The target is thiamine diphosphokinase from Ruminococcus, the enzyme that converts thiamine into the cofactor thiamine diphosphate.

Target sequence: MGIEKELTCYIFAGAPMEFLPLVSPEPGDLILCADGGYRYAKVLGLKPDYLVGDFDTLPEREIPQDCQIRRHPIQKDDTDTMLAVKLGLSLGFRRFVLYGAIGGRLDHTIANVQTLLFLYARGAEGVLIGERNEAMLHPPGRRVYPARPDSYFSVFALTTACKGVCLEGVEYPLQDAELTADFPLGVSNHITGEQAAVTLAEGMILLVFSRDRHQSGGRA

The site consists mostly of loops, with a short helical stretch, and includes both nonpolar and charged residues. The binder is a helical minibinder of 91 residues.

Starting binder sequence: SDEEELQRLYRELREAYARLSPAEKRLLEGAAPEVLAFQQALESGRLTAEEVIERSRRALDEAGASTGDESREFREVYVAAVEEQVARYTR

Modelled complex:
């Protein structure tokens, strides 16, 4: 509880976000922009520490004066997001928050889910944030997740099977269940109180919080 | 420009946020997802611009009901940022 907080690497990517959330980095946090994502950091008045990408779409005069540029060859194997997480890892960061990382092109969203697995394999963790969606991994173990307003809570198997799955504090609980990658058993649940608990014995779960377009705004 | 005004408001918002105690930060951060959802309701047509602003102010005031004057500036700047985002969207 009184533990000095772990520093965060914030990455702004280019998936569509019409309205931006509150973002308040602490001293020592890192701010990276992947190509296309700088527009969000700019609107938020955040000074990026690094811009990563080939910068085909960013006018030179808009580049901040005290930002470090990490160009890569146009024909590179890594996505801009992957290059950004690799840079953050190389600088010692192990907690990542990626804005503009869900939505728009589906292939980019899927690749960003793979990037969460890349981070996990290297002892790091990340969360993807899109306009109406938030996604993160749940490895073996038990964790508690606070409720979000007007949100569905979904669990997906990312491995062939996920065994020993328990969902507590949700409308549709599970007890020692098996989730499989080929059947969406845990989709569109609801946290019934302040939080849910998720337990997994074996496999890897992708957790997704989603807000329905038609339910936003607290309509009565 | 519209973008420069919103940048200025977000910078002011972060400065005001930084002056809050940890307890005040937790309370007021709790309103942020709801305020974002109201703005998204403008996009979907479920709320008018006026309703978005009014509901955002109410949510922030309710979250800050137990706080002192320190959170008043943060709440006011937050509403101003919402007003500017709404205005920018409707242009």
């Amino acid at each position: 509880m009184g533990i000095e907080k772990e520093l965060t690497c914030y990455i702004f990517a280019g998936a569509p976000m019409e309205f931006l959330p509150l973002v308040s980095p602490e001293p020592g946090d890192l701010i990276l922009c992947a190509d296309g994502g700088y527009r969000y950091a700019k609107v938020l008045g955040l000074k990026p520490d690094y811009l990563v990408g080939d910068f085909d779409t960013l006018p030179e005069r808009e580049i901040p004066q005290d930002c470090q540029i990490r160009r890569h060859p146009i024909q590179k194997d890594d996505t801009d997001t992957m290059l950004a997480v690799k840079l953050g890892l190389s600088l010692g960061f192990r907690r990542f928050v990626l804005y503009g990382a869900i939505g728009g092109r589906l292939d980019h969203t899927i690749a960003n889910v793979q990037t969460l697995l890349f981070l996990y394999a290297r002892g790091a963790e990340g969360v993807l944030i899109g306009e109406r969606n938030e996604a993160m991994l749940h490895p073996p173990g038990r964790r508690v997740y606070p409720a979000r307003p007007d949100s569905y809570f979904s669990v997906f198997a990312l491995t062939t099977a996920c065994k020993g799955v328990c969902l507590e504090g949700v409308e549709y609980p599970l007890q020692d269940a098996e989730l499989t990658a080929d059947f969406p058993l845990g989709v569109s649940n609801h946290i019934t109180g302040e939080q849910a608990a998720v337990t997994l014995a074996e496999g890897m779960i992708l957790l997704v919080f989603s807000r329905d377009r038609h339910q936003s705004g607290g309509r009565a | 420009s519209d973008e420069e005004e919103l940048q200025r408001l977000y910078r002011e918002l972060r400065e005001a946020y930084a002056r809050l105690s940890p307890a005040e930060k937790r309370l007021l951060e709790g309103a942020a997802p709801e305020v974002l959802a109201f703005q998204q309701a403008l996009e979907s047509g479920r709320l008018t611009a006026e309703e978005v602003i009014e509901r955002s102010r109410r949510a922030l005031d309710e979250a800050g009901a137990s706080t002192g004057d320190e959170s008043r500036e943060f709440r006011e700047v937050y509403v101003a940022a919402v007003e500017e985002q709404v205005a920018r969207y409707t242009r």

None of these binders has been made or tested, so all structures and binding effects are predictions. Each candidate adds mutations to the parent sequence, the best binder so far, and is compared with it.

## Candidate 1

In binder helix 1, Y10 rests against target L44, while R14 touches target S24 and L46 and hydrogen-bonds to the backbone of L44 and G45. Is Y10A+R14N worth pursuing for binding?

Result: No, predicted binding is far worse. No reliable complex emerges, perhaps because the shorter side chains cannot reach their partners.

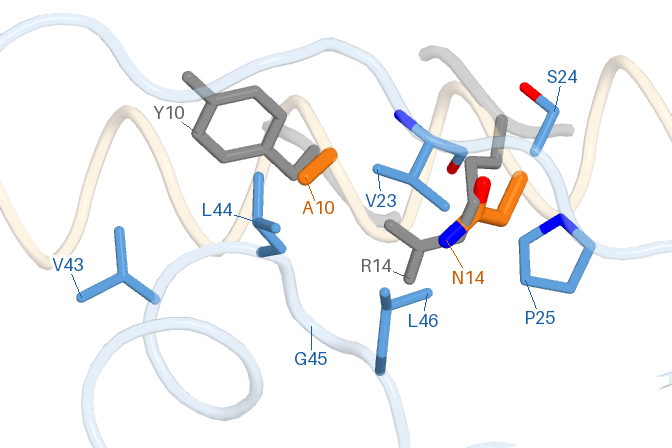
R14N and Y10A near target S24, L44 and G45, with old side chains gray, new ones orange and target residues blue. In every panel, a dashed line is a polar contact in that particular model; a bond that most other predictions lack is treated as absent in the text.

## Candidate 2

Binder Y10 touches target L44, and binder F38 meets target G217. Binder Q40 hydrogen-bonds to target R211 and the E131 backbone. How does Y10A+F38L+Q40R change affinity?

Result: Predicted affinity falls sharply. The binder has no dependable placement; arginine may be repelled by target R132 and R211, compounding the loss of two rings.

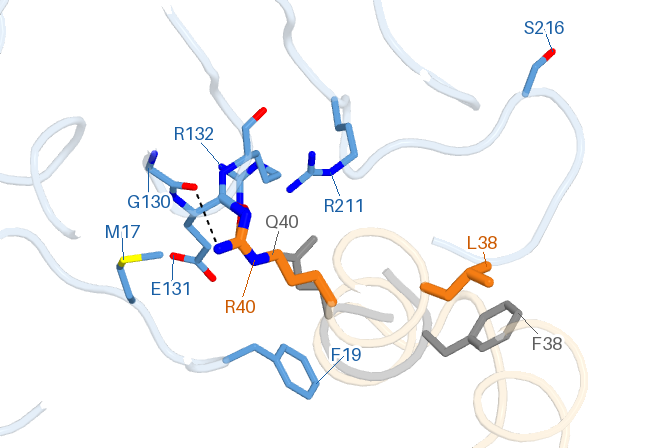
Q40R and F38L near target F19, E131, R132 and R211.

## Candidate 3

In binder helix 2, P33 touches target P149, and Q40 sits among target E131, R132 and R211. What happens to binding with P33D+Q40H?

Result: Predicted binding improves, and this becomes the parent sequence. Binder D33 still touches target P149, while H40 keeps both hydrogen bonds and adds packing against target E131 and R211. Binder S44 and R46 gain bonds to target D212, although binder E43 loses its salt bridge to target R213. Histidine's flat, polar ring may fit more snugly than glutamine.

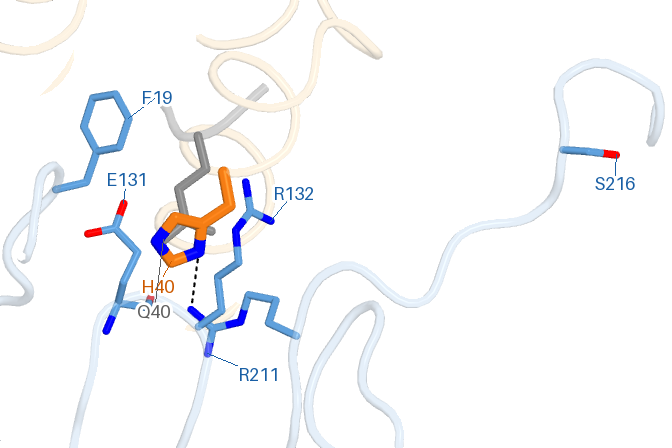
Q40H among target E131, R132 and R211.

## Candidate 4

Binder H40 bonds to target E131 and R211, and F74 in binder helix 4 touches target L22. What's the likely effect of H40F+F74W?

Result: A large predicted loss in binding, with no convincing complex. Phenylalanine cannot make histidine's hydrogen bonds, and tryptophan may be too bulky.

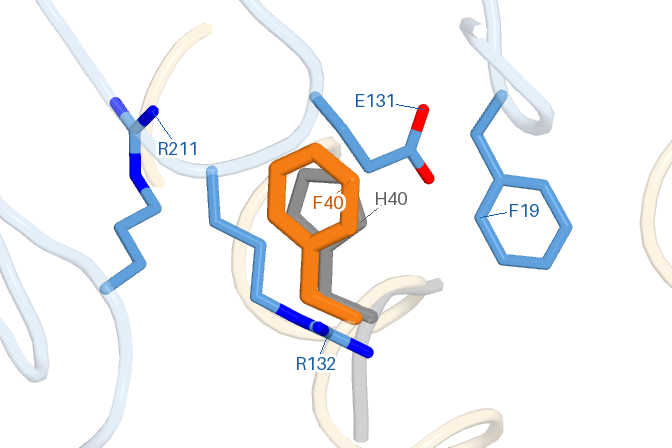
H40F near target F19, E131, R132 and R211.

## Candidate 5

Binder R14 bonds to the target backbone at L44 and G45, and binder A37 touches target P149 and R211. Would R14A+A37G make the complex more or less stable?

Result: Much less stable, as modelled. The binder shifts, neither new residue holds a contact, and the bonds to target D212 disappear. Alanine cannot replace arginine's hydrogen bonds, and glycine may loosen helix 2.

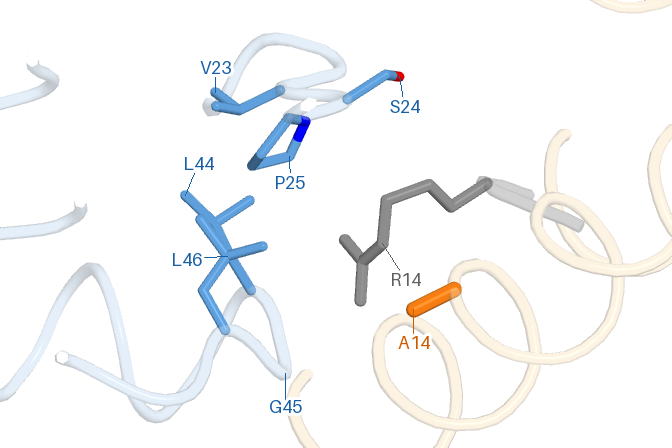
R14A beside target S24, L44, G45 and L46.

## Candidate 6

Binder E3 touches target V43; binder Y10 touches target V43 and L44 and hydrogen-bonds to the L20 backbone. Binder L28 has no lasting target contact. Might E3D+Y10F+L28M bind more poorly?

Result: No, better binding is expected, and all three mutations enter the parent sequence. F10 gives up the hydrogen bond and nestles against target L20 and L44. Binder D3 only grazes target V43, and M28 remains unengaged. A fully nonpolar ring may suit these leucines better, though its contribution is not isolated.

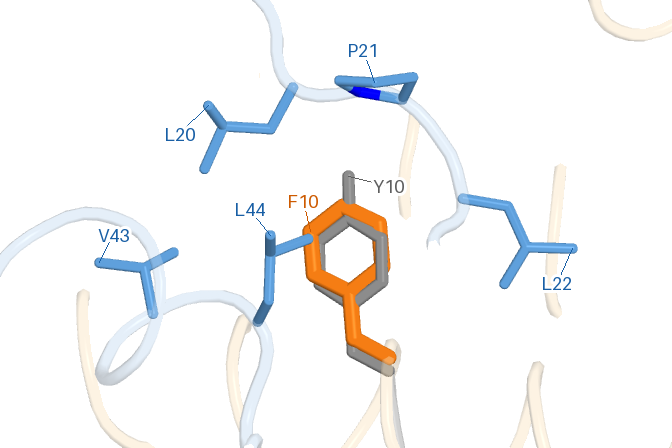
Y10F among target L20, V43 and L44.

## Candidate 7

Binder R14 holds the target backbone, while binder F74 and, faintly, Y78 touch target L22. Is R14P+F74K+Y78K worth pursuing?

Result: No, computed binding is much worse, without a credible placement. Proline probably distorts helix 1, and the lysines bring charge toward a nonpolar leucine.

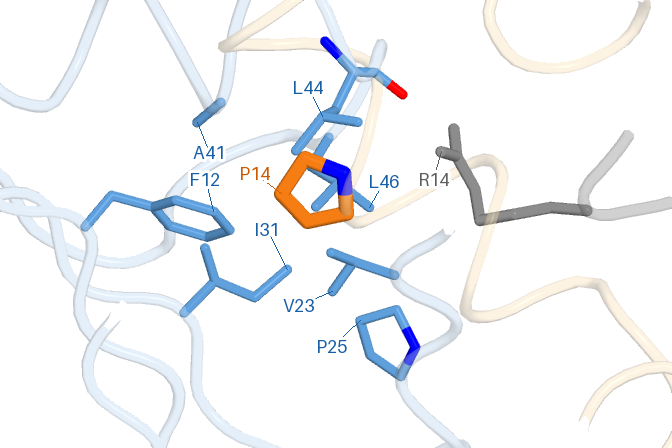
R14P overlaid on the parent's pose, near target V23, L44 and L46.

## Candidate 8

Binder F10 lies against target L20 and L44, and binder R14 bonds to target L44 and G45. How does F10Y+R14E change affinity?

Result: Predicted affinity drops greatly. The bound arrangement is uncertain, plausibly because glutamate cannot donate hydrogen bonds to backbone carbonyls.

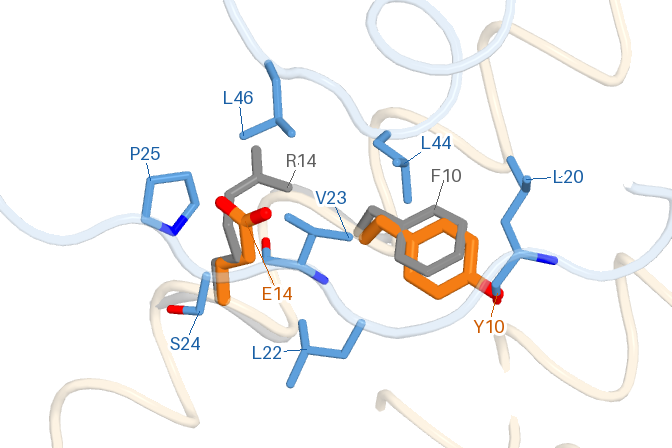
R14E and F10Y overlaid on the parent's pose, near target L20, S24 and L44.

## Candidate 9

Binder R14 bonds to the target backbone, A37 brushes target P149, D150 and R211, and binder R46 forms salt bridges with target D150 and D212. What happens with R14S+A37K+R46K?

Result: Modelled binding deteriorates severely, leaving no trustworthy complex. Serine may be too short, while the lysines may crowd position 37 and reproduce R46's salt bridges poorly.

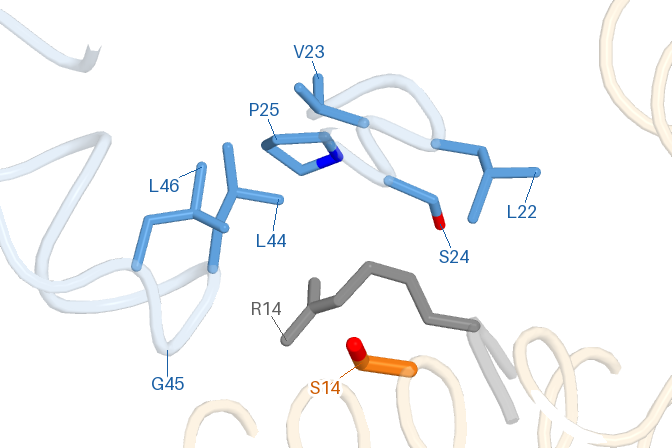
R14S near target S24, L44 and G45.

## Candidate 10

Binder L6 touches target V43, and binder Y89 touches target E18 and F19. Binder E43 pairs with target R132 but lies near the like-charged E131. What's the likely effect of L6V+E43K+Y89L?

Result: A large predicted loss in binding. V6 and L89 keep their partners, and K43 forms salt bridges with target E18 and E131, so the contacts do not explain the loss.

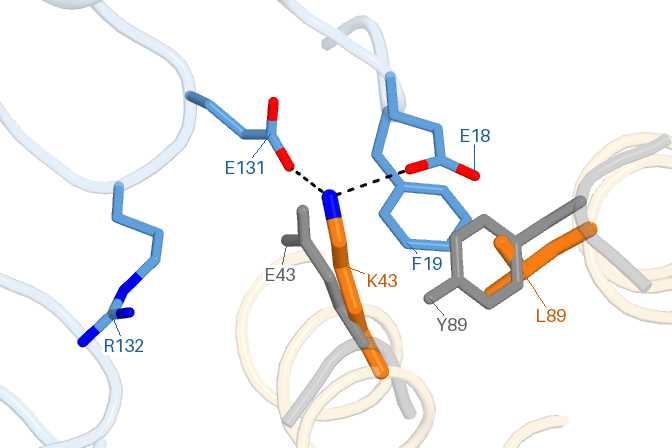
E43K and Y89L near target E18, F19, E131 and R132.

## Candidate 11

Binder R11 touches target G45, and binder A37 skims target P149, D150 and R211. Would R11K+A37L make the complex more or less stable?

Result: Less stable, by prediction. K11 loses contact and L37 presses against target D150, while binder S44 and R46 lose their bonds to target D212. Leucine's bulk may disturb this polar network.

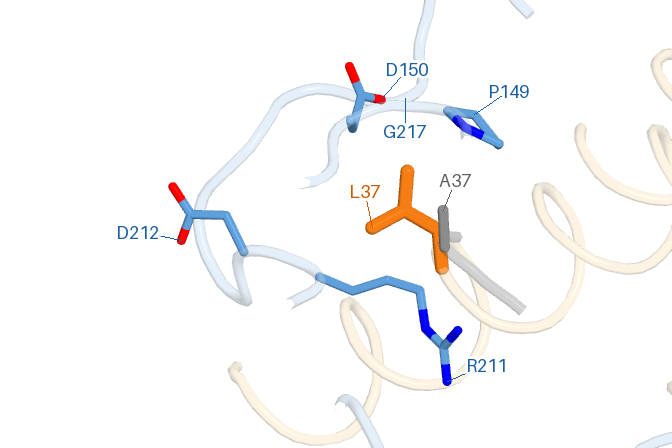
A37L beside target P149, D150, R211 and D212.

## Candidate 12

Binder Q39, Q85 and, lightly, L42 touch target F19; Q85 also hydrogen-bonds to the target L20 backbone. Might Q39F+L42V+Q85I bind more poorly?

Result: Yes, far poorer binding is expected. No clear binding mode appears. Isoleucine cannot supply the hydrogen bond, and phenylalanine may crowd target F19.

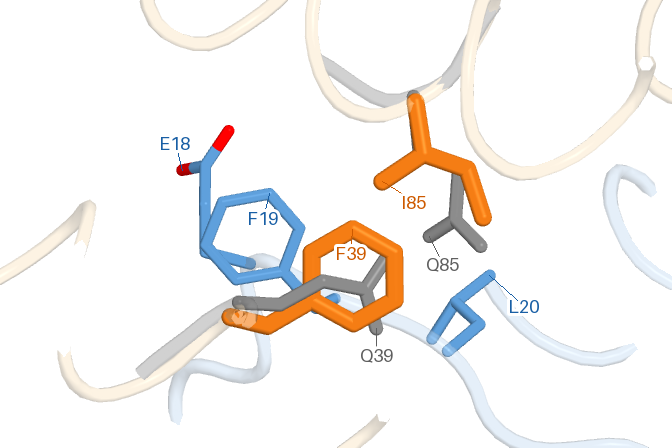
Q85I and Q39F overlaid on the parent's pose, near target E18, F19 and L20.

## Candidate 13

Binder F10 contacts target L20 and L44, and binder H40 bonds to target E131 and R211. Is F10A+H40R worth pursuing?

Result: No, it is predicted to bind far worse and cannot be placed reliably. Alanine probably leaves a gap, while arginine brings positive charge toward two target arginines.

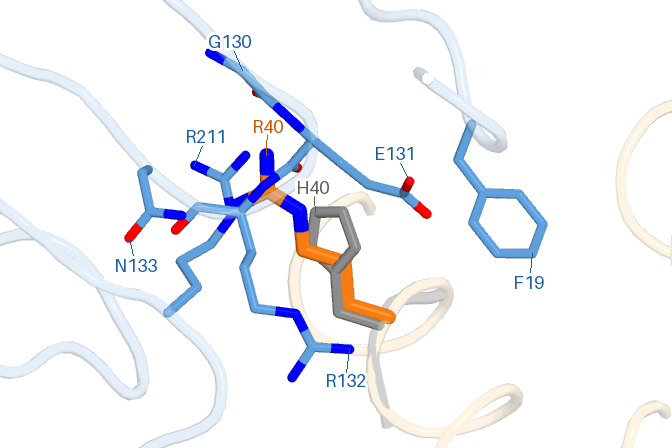
H40R overlaid on the parent's pose, near target E131, R132 and R211.

## Candidate 14

Binder F10 meets target L20 and L44, and binder Q39 leans on target F19. How does F10Y+Q39V change affinity?

Result: It greatly lowers predicted affinity. Y10 trades packing against target L20 for a backbone hydrogen bond, and V39 still touches target F19. Burying the hydroxyl may cost more than the bond repays, or valine may weaken helix 2.

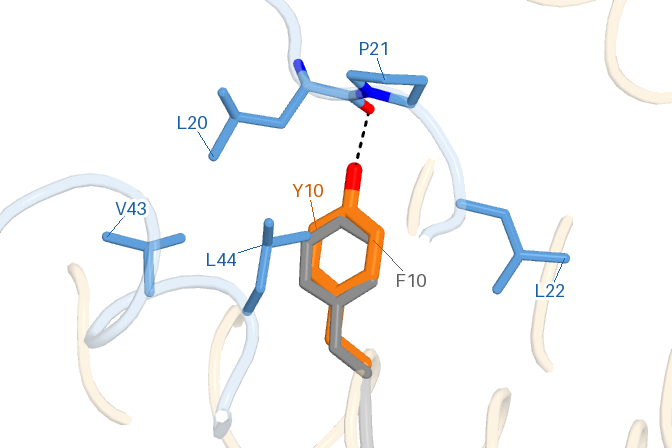
F10Y among target L20, V43 and L44.

## Candidate 15

Binder D3 grazes target V43, binder Y17 touches target L22 and S24, and binder E43 pairs with target R132. What happens with D3S+Y17Q+E43G?

Result: Predicted binding deteriorates. Q17 hydrogen-bonds to target S24, but S3 and G43 make only glancing contacts, and binder Q7 loses its bond to the target K42 backbone. Lost aromatic packing and glycine's flexibility may both contribute.

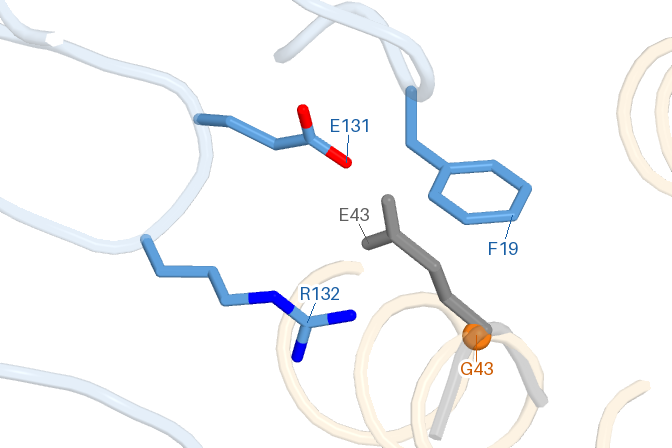
E43G near target F19, E131 and R132.

## Candidate 16

Binder Q7, R14 and Q85 hydrogen-bond to the target backbone at K42, L44/G45 and L20, respectively. What's the likely effect of Q7D+R14L+Q85V?

Result: A steep loss in computed binding. No well-defined complex forms, probably because none of the new side chains can donate those bonds.

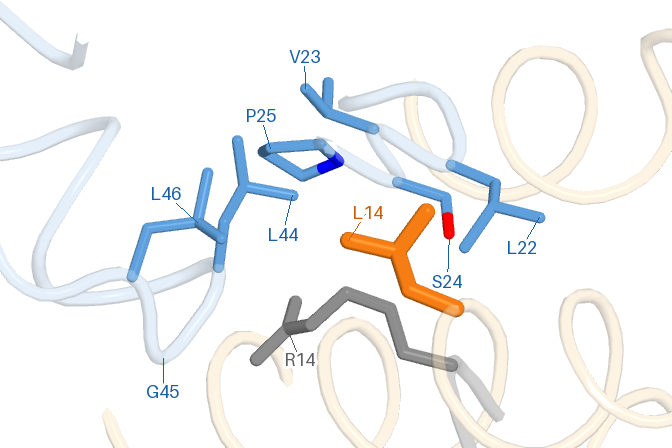
R14L overlaid on the parent's pose, near target S24, L44 and G45.

## Candidate 17

Binder E12 and V35 have no persistent target contacts, while E43 pairs with target R132 close to target E131. Would E12R+V35A+E43Q make the complex more or less stable?

Result: More stable, as modelled, and this becomes the parent sequence. R12 and A35 remain unengaged, Q43 settles against target F19 and E131, and binder D33 gains a salt bridge to target R211. Relieving repulsion from E131 may outweigh losing the R132 pairing.

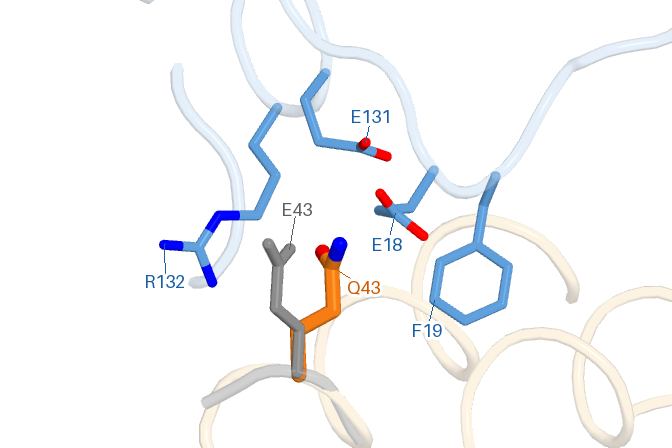
E43Q beside target F19, E131 and R132.

## Candidate 18

Binder H40 lies against target R132 and R211, and binder Q43 against target F19 and E131. Might H40Q+Q43E bind more poorly?

Result: Yes, much poorer binding is expected. Q40 keeps both hydrogen bonds but loses the ring's packing, and binder S44 loses its bond to target D212. E43 regains its salt bridge along with the nearby like charge. Looser packing and renewed repulsion are plausible causes.

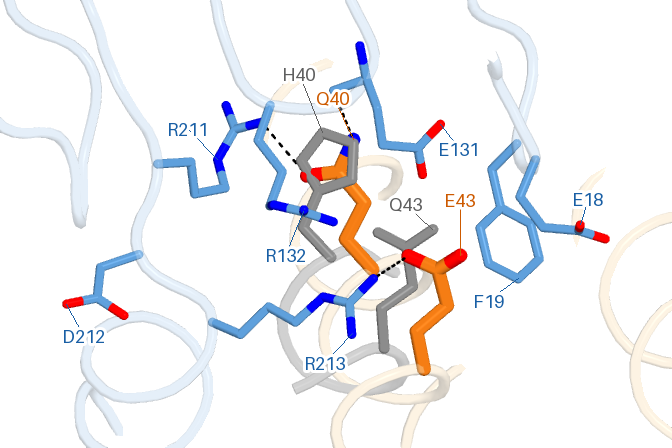
H40Q and Q43E near target E131, R132, R211 and D212.

## What this target wants

The best design is candidate 17, predicted to bind far better than the start. It carries E3D+Y10F+E12R+L28M+P33D+V35A+Q40H+E43Q.

Final binder sequence: SDDEELQRLFRRLREAYARLSPAEKRLMEGAADEALAFQHALQSGRLTAEEVIERSRRALDEAGASTGDESREFREVYVAAVEEQVARYTR

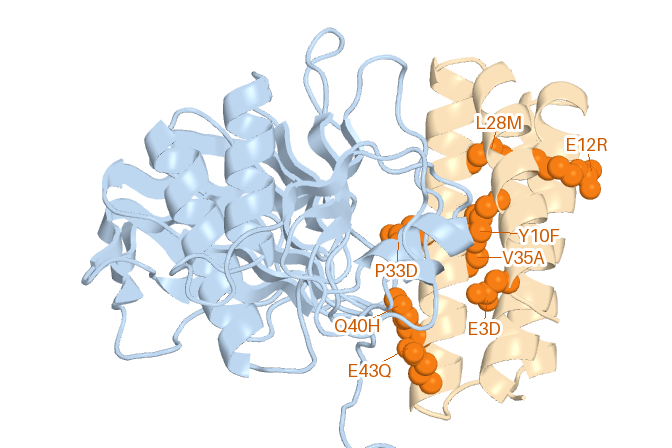
The final complex, with the target pale blue, the binder pale orange and side chains that differ from the start as orange spheres.

Because every candidate combines mutations, preferences at single positions are inferences. On binder helix 1, the predictions favor phenylalanine at 10 against target L20, V43 and L44, and an aromatic ring at 17 against target L22 and S24. They also favor hydrogen-bond donors that reach the target backbone: binder Q7, R14 and, on helix 4, Q85. Every candidate replacing R14 fares far worse.

On binder helix 2, they favor histidine at 40, neutral glutamine at 43, small alanine at 37 and aspartate at 33 near target R211. Binder S44 and R46 supply polar partners for target D212, while binder Q39, Y89 and F74 cover target F19 and L22.

The predictions argue against alanine at 10, arginine or phenylalanine at 40, bulk at 37, glycine or proline at the tested helical positions, and replacing backbone-binding donors with side chains that cannot make those bonds.